User: The target is a pectinesterase inhibitor domain-containing protein from Asteraceae: MLCSFLFLSIHAQTTLIHGTCEICSQQDPLVNYQFCITSLQDASGSRHADIRGLGKISIKLTQKNLTDTRSYIKNLLKNNIKKLNSYVKMRLEDCLELYSDSIADIKRAMDNYKSKHYHEANIQLSSVMEAATTCENGFKEKHKAVTLLTKRNNATFELSVIGLSIMRILQNDAN

The starting nanobody, numbered sequentially, is: QVQLQESGGGLVQAGGSLRLSCAASGNTFSIFIMGWYRQAPGKEREFVAAILRSGSTKYADSVKGRFTISRDNAKNTVYLQMNSLKPEDTAVYYCASMHLFYWGQGTQVTVSS

Folding the sequences together gives this model.
């Protein structure tokens, strides 16, 4: 039998993440409900977060995905330089720049989020979201689709949208 | 501040077409996602379509294949081309900035059988 306080704490946290993801996916068609659940539940510190804490976690997860993806692109360019055709190489270099700029943006977004400057944080996180779609679309300008970064770009997009949707909840509560 | 103004609504026969426009003004460089919502009498406002500044799109299942969202970034204008219209598409259509939640005033679309 679980301790009453531990059971209530675990149940309350699970309910909050599910409730938050439910609200986000209902109000924002770009939010993937199951991805929201999985991403937030697996995150460090999510068990004790309130809704504002979950928004902070989503920005942290976005930052981690940005840095991991930038490193992945660098490794692709370093380790495969002779095997990549020039089009794919150029698109990877474009994505490297987009992800590098996004790392600066996400850091500013976190600072603004912590200060409750949600309008500025929204703009910066929206720019990160757009960089992911721009990177992915660059590979689609030819007939043959290239999917080297598709999963990583999708993760950047979906994580950033969770943060944007949570900020909407916070701004509505402030009213 | 951002102001959104819809136009292009009206009365059309079932199977017909309409094109809605939404002009954005004000601080438009902060708008990354534009969308269309609709609200029929006695129903909740529902999502129709969205377009990112990059051109990526999303549609509600009920309108896929019939509606096309597009945007002209130079004009800060978003369009909704509505083809094969059905009486069930009758609603007030609202333009929105999705994550900043600026709303237009709405434009009536009526599809007669």

Where does it sit?

Reply: Against target helices spanning Asn122 to Asn137 and Phe157 to Gln171, plus the Asp28 to Leu30 loop. All structures and binding effects here are computed, not measured. Each round is compared with the baseline, the best design so far.

User: What does S56L/H99E do?

Reply: CDR2's Ser56 hydrogen-bonds to target Asn137. CDR3's His99 hydrogen-bonds to target Asp28 and, through its backbone, Asn122, and touches Leu164. Predicted binding is far weaker, with no reliable pose. Glutamate may repel Asp28.

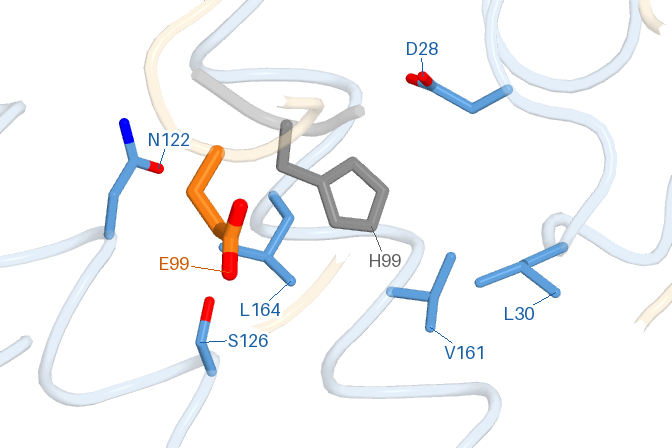
H99E near target Asp28 and Leu164, with the old side chain gray, the new orange and target residues blue. Here and below, any dashes link polar atoms that lie close in one sampled model; the text goes by what most predictions agree on, which may be fewer bonds.

User: And L52F/S54D?

Reply: In CDR2, Leu52 contacts target Met129 and Thr133, and Ser54 hydrogen-bonds to Thr133. The pair is computed to be unfavorable. Phe52 shifts to target Leu30 and Phe157, and Asp54 bonds to Asn137. Binder Phe32 loses target Ile123, so the ring may displace the nanobody.

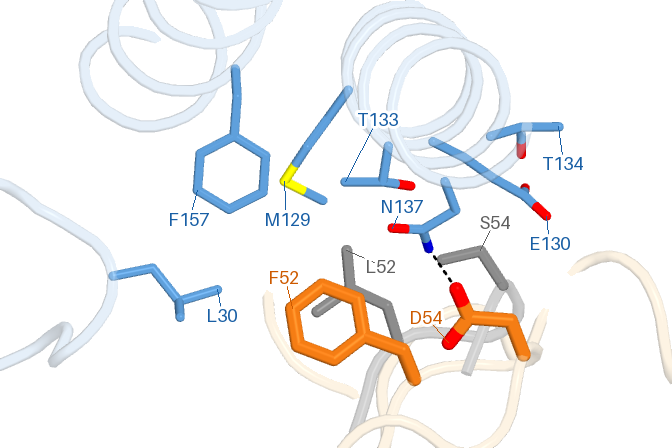
L52F/S54D near target Thr133, Asn137 and Phe157.

User: What about F32Y/M34F?

Reply: In CDR1, Phe32 lies against target Ile123, Ser126, Ser127 and Glu130, while Met34 has no stable contact. Predicted binding is weaker. Tyr32 only grazes target His119, and Phe34 adds no contact. Either substitution could unsettle the loop.

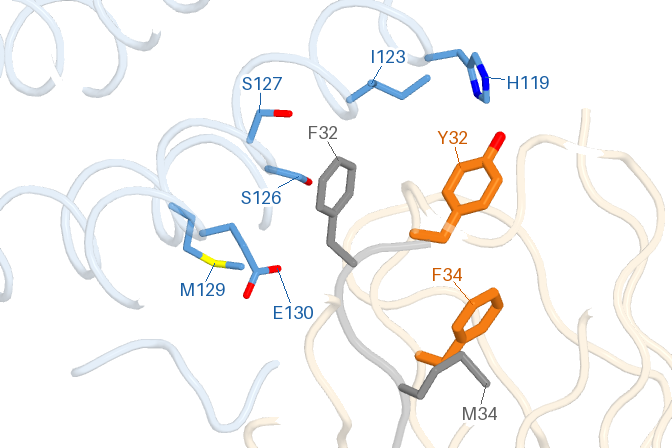
F32Y/M34F near target His119 and Ile123.

User: How does S30V/S54D fare?

Reply: CDR1's Ser30 touches target Ile123, and Ser54 bonds to Thr133. Predicted binding is essentially unchanged, so the baseline stays. Val30 keeps Ile123, while Asp54 takes over target Asn137 from Ser56. Aspartate seems tolerable, casting suspicion on L52F earlier.

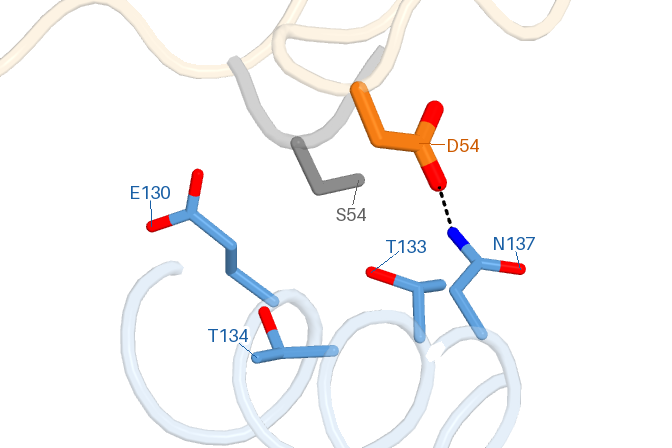
S54D near target Thr133 and Asn137.

User: What happens with H99T/F101T?

Reply: His99 links target Asp28, Asn122 and Leu164, and CDR3's Phe101 rests against Arg168. This is a large predicted loss, with no dependable pose. Threonines are probably too short to replace these rings.

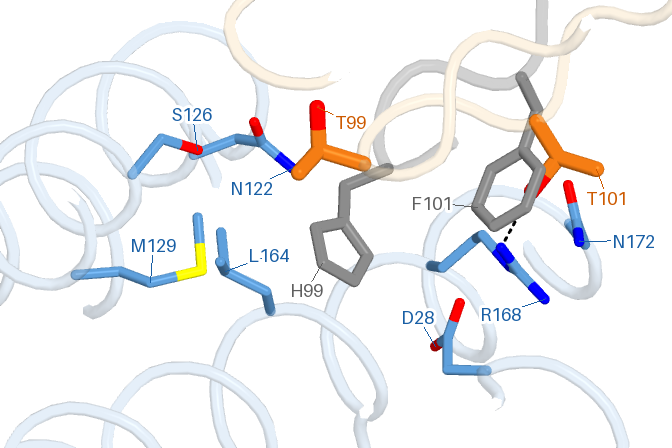
H99T/F101T near target Asp28, Leu164 and Arg168.

User: And F32H/L100H?

Reply: Phe32 covers the target's Ile123 patch, and CDR3's Leu100 touches Asn122. The variant is a much poorer predicted binder. Its placement is uncertain, though losing Phe32's nonpolar face may contribute.

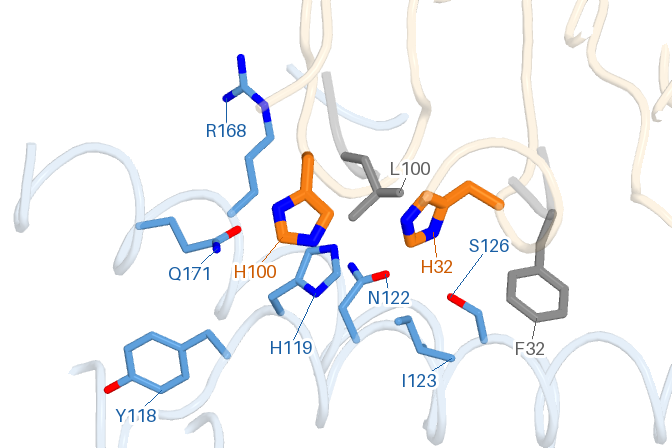
F32H/L100H near target Asn122 and Ile123.

User: What about F32Y/S54L?

Reply: Phe32 spans target Ile123 to Glu130, and Ser54 bonds to Thr133. Predicted binding weakens. Tyr32 loses only Glu130, which Leu54 now touches and bonds through its backbone. Tyrosine's added hydroxyl or leucine's bulk may fit poorly.

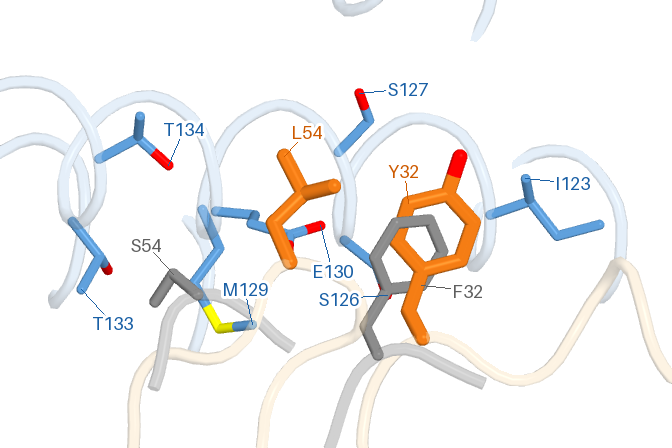
F32Y/S54L near target Glu130 and Thr133.

User: How about F32L/L52W?

Reply: Phe32 and Leu52 lie along one target helix, around Ser126 and Thr133 respectively. The combination is computed to be highly unfavorable, and no trustworthy pose emerges. Leucine may underfill one spot while tryptophan crowds the other.

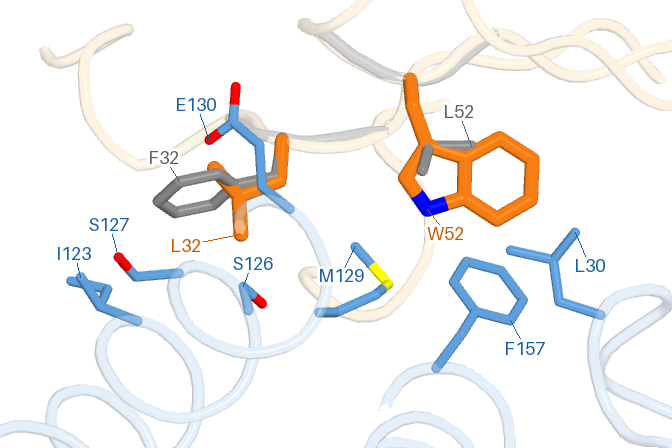
L52W/F32L overlaid on the earlier design's pose, near target Ser126, Met129 and Phe157.

User: What does S56A/H99R do?

Reply: Ser56 bonds to target Asn137, and His99 to Asp28. Predicted binding is much weaker, without a credible pose. Arginine's charge complements Asp28, but its shape may not fit, and alanine lacks serine's hydroxyl.

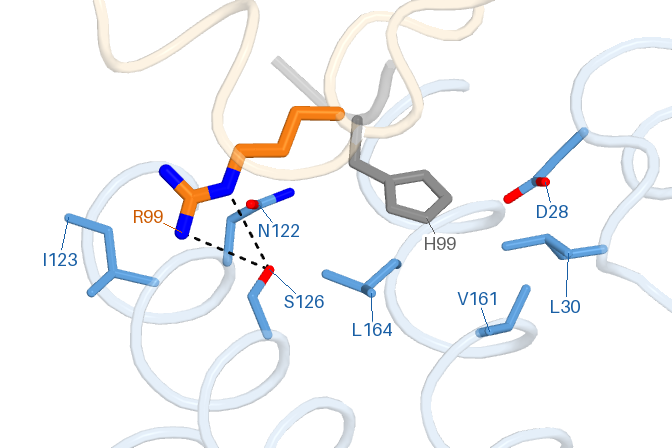
H99R near target Asp28 and Leu164.

User: And F32R/S56P?

Reply: Phe32 reaches from target Ile123 to Glu130, and Ser56 bonds to Asn137. The result is a predicted loss. Arg32 forms a salt bridge with Glu130 but leaves Ile123, and Pro56 merely brushes Asn137. The charge pair apparently cannot compensate.

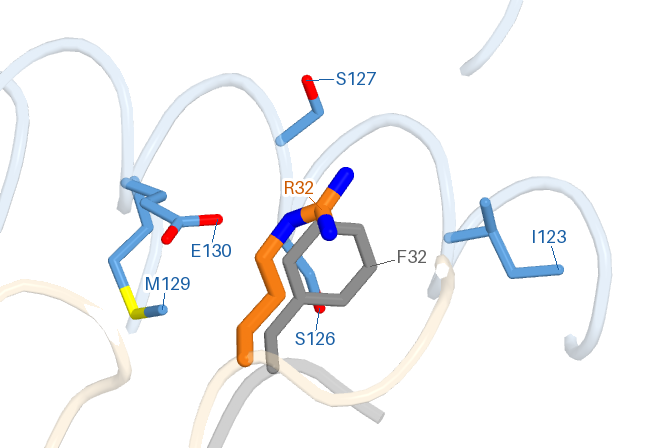
F32R near target Ile123 and Glu130.

User: What about L52F/Y102F?

Reply: Leu52 meets target Met129 and Thr133, while CDR3's Tyr102 skims His119. This is a poorer predicted binder. Phe102 makes no lasting contact, and Phe52 again moves to target Leu30 and Phe157. Binder Ser30 and Phe32 both lose Ile123, again suggesting excess bulk at 52.

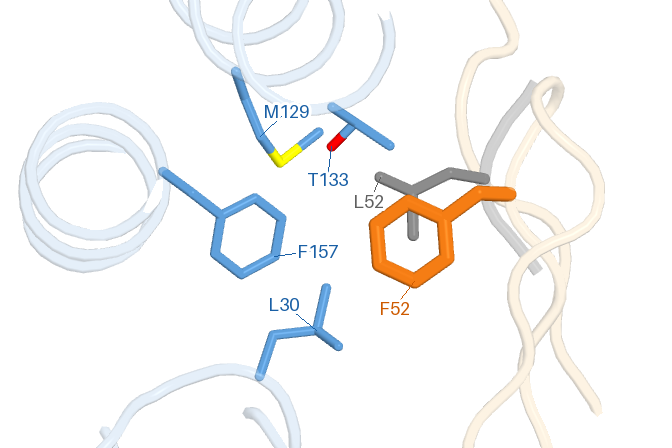
L52F near target Leu30, Met129 and Phe157.

User: How does H99Y/L100Q fare?

Reply: His99 engages target Asp28, Asn122 and Leu164, and Leu100 touches Asn122. Predicted binding is stronger, and this becomes the baseline. Tyr99 preserves those contacts and adds target Leu30, while Gln100 hydrogen-bonds to Asn122. The longer ring and the polar partner could both help.

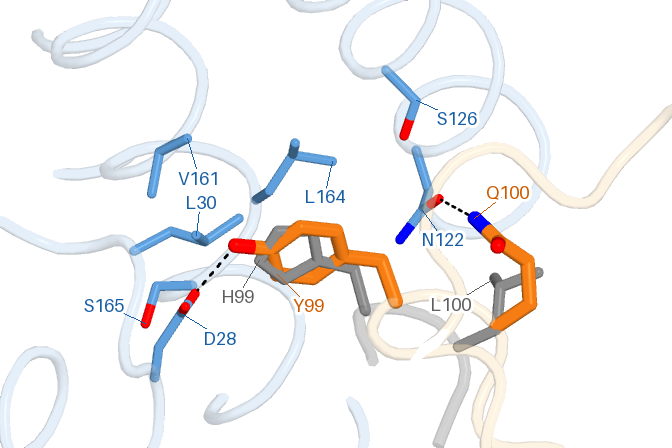
H99Y/L100Q near target Asp28, Leu30 and Asn122.

User: And F32D/F101R?

Reply: Phe32 covers the target's Ile123 patch, and Phe101 lies against Arg168. A large predicted loss follows. Asp32 retains only target Ser126, and Arg101 scarcely reaches Arg168 and Asn172. Both may suffer from like charges nearby, Glu130 and Arg168 respectively.

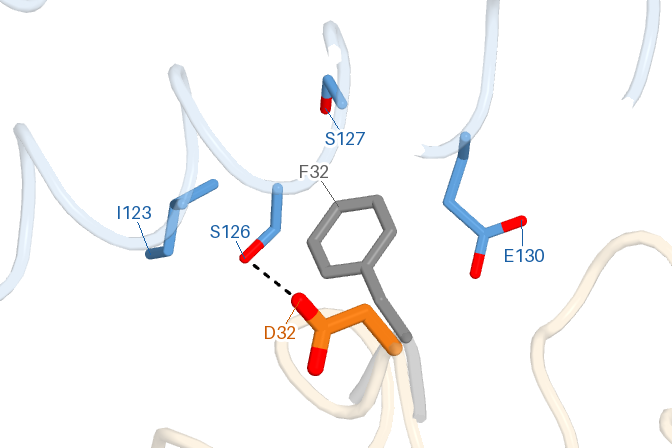
F32D near target Ser126 and Glu130.

User: What about I33V/S54A?

Reply: CDR1's Ile33 contacts target Met129. Ser54 touches and bonds to Thr133, with a backbone bond to Glu130. The pair is computed to be favorable and joins the baseline. Val33 keeps Met129 and adds target Leu30. Ala54 touches Thr133, its backbone now bonding to Asn137. Smaller side chains may allow closer seating.

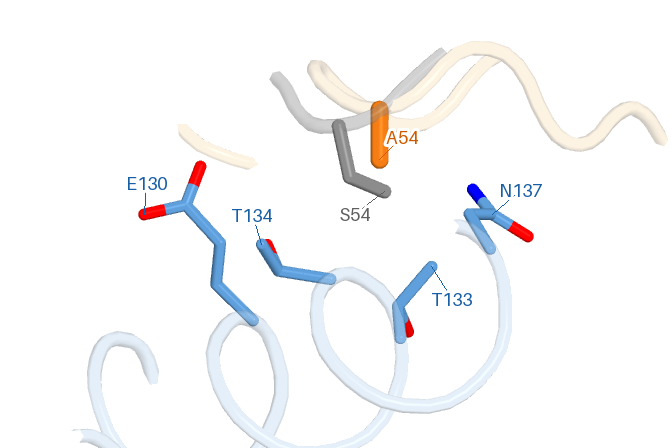
S54A near target Thr133 and Asn137.

User: What does S30I/I31L do?

Reply: In this baseline, neither Ser30 nor Ile31 of CDR1 consistently touches the target. The variant is a better predicted binder, and both substitutions carry forward. Ile30 meets target Ile123, plausibly adding hydrophobic burial. Leu31 makes no stable contact, so its role is unclear.

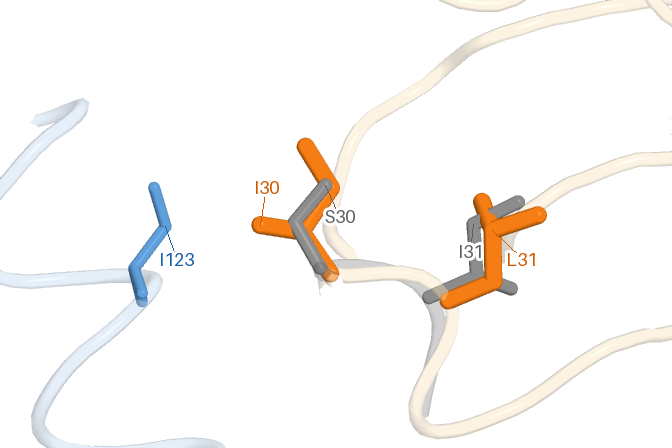
S30I/I31L near target Ile123.

User: And F32Y/Y99H?

Reply: Phe32 covers the target's Ile123 patch, while Tyr99 engages Asp28, Leu30, Asn122 and Leu164. Predicted binding is weaker. Tyr32 loses Ile123, and His99 keeps its hydrogen bonds but trades target Leu30 for Met129. Either lost nonpolar contact could matter.

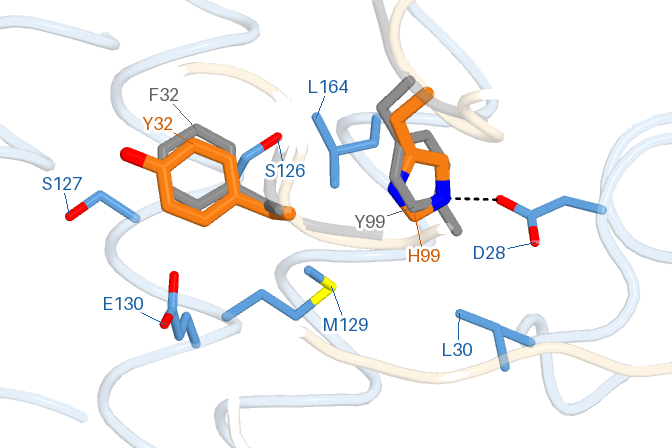
Y99H/F32Y near target Asp28, Leu30 and Ser126.

User: How about F32L/F101R?

Reply: Phe32 spans target Ile123 to Glu130, and Phe101 meets Arg168. This is computed to be strongly unfavorable. Leu32 holds only target Ser126 and Ser127, while Arg101 turns to Gln171 and bonds to Asn172. That bond apparently cannot replace the rings' packing.

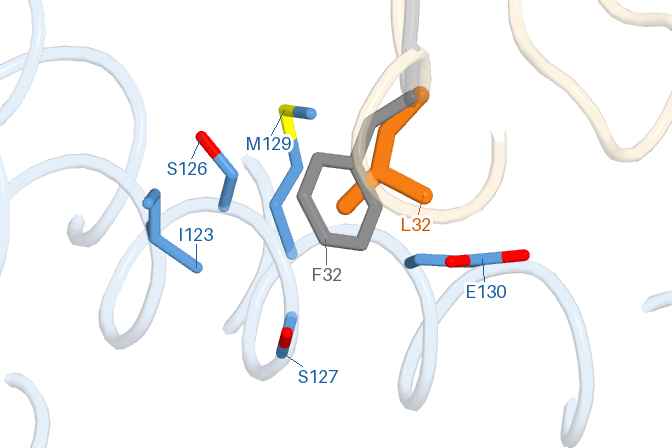
F32L near target Ser126 and Ser127.

User: Which design is best overall?

Reply: The one carrying S30I/I31L/I33V/S54A/H99Y/L100Q, a far better predicted binder than the start, with a confidently modelled interface: QVQLQESGGGLVQAGGSLRLSCAASGNTFILFVMGWYRQAPGKEREFVAAILRAGSTKYADSVKGRFTISRDNAKNTVYLQMNSLKPEDTAVYYCASMYQFYWGQGTQVTVSS

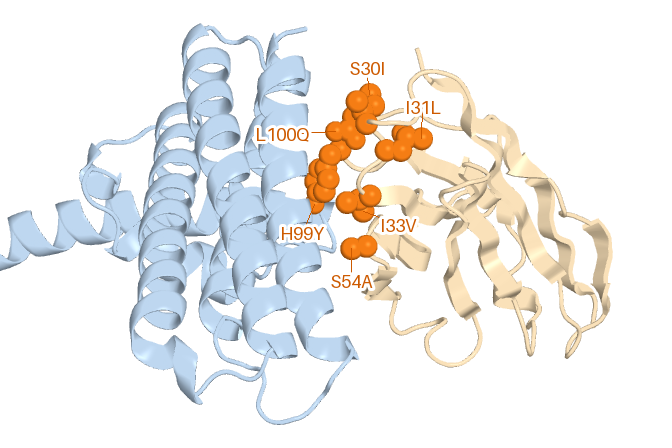
The final complex, with the target pale blue, the binder pale orange and side chains differing from the start as orange spheres.

User: What does this target want from a binder?

Reply: The predictions favor three aromatic anchors: Phe32 across target Ile123 to Glu130, Tyr99 bonding to Asp28 beside Leu30 and Leu164, and Phe101 against Arg168. Around them, they favor hydrophobic Ile30 on target Ile123, compact Val33 on Met129, moderate Leu52 by Thr133, small Ala54 by Asn137, and polar Gln100 bonding to Asn122 and Ser126. Unchanged Phe47, Lys58 and Met98 hold the target's Pro29 loop, and Arg53 forms a salt bridge with Glu130.

Substitutions came in pairs, so individual credit is inferred. Still, the predictions argue against replacing Phe32 or Phe101, putting large rings at 52, or placing charged or short side chains at 99.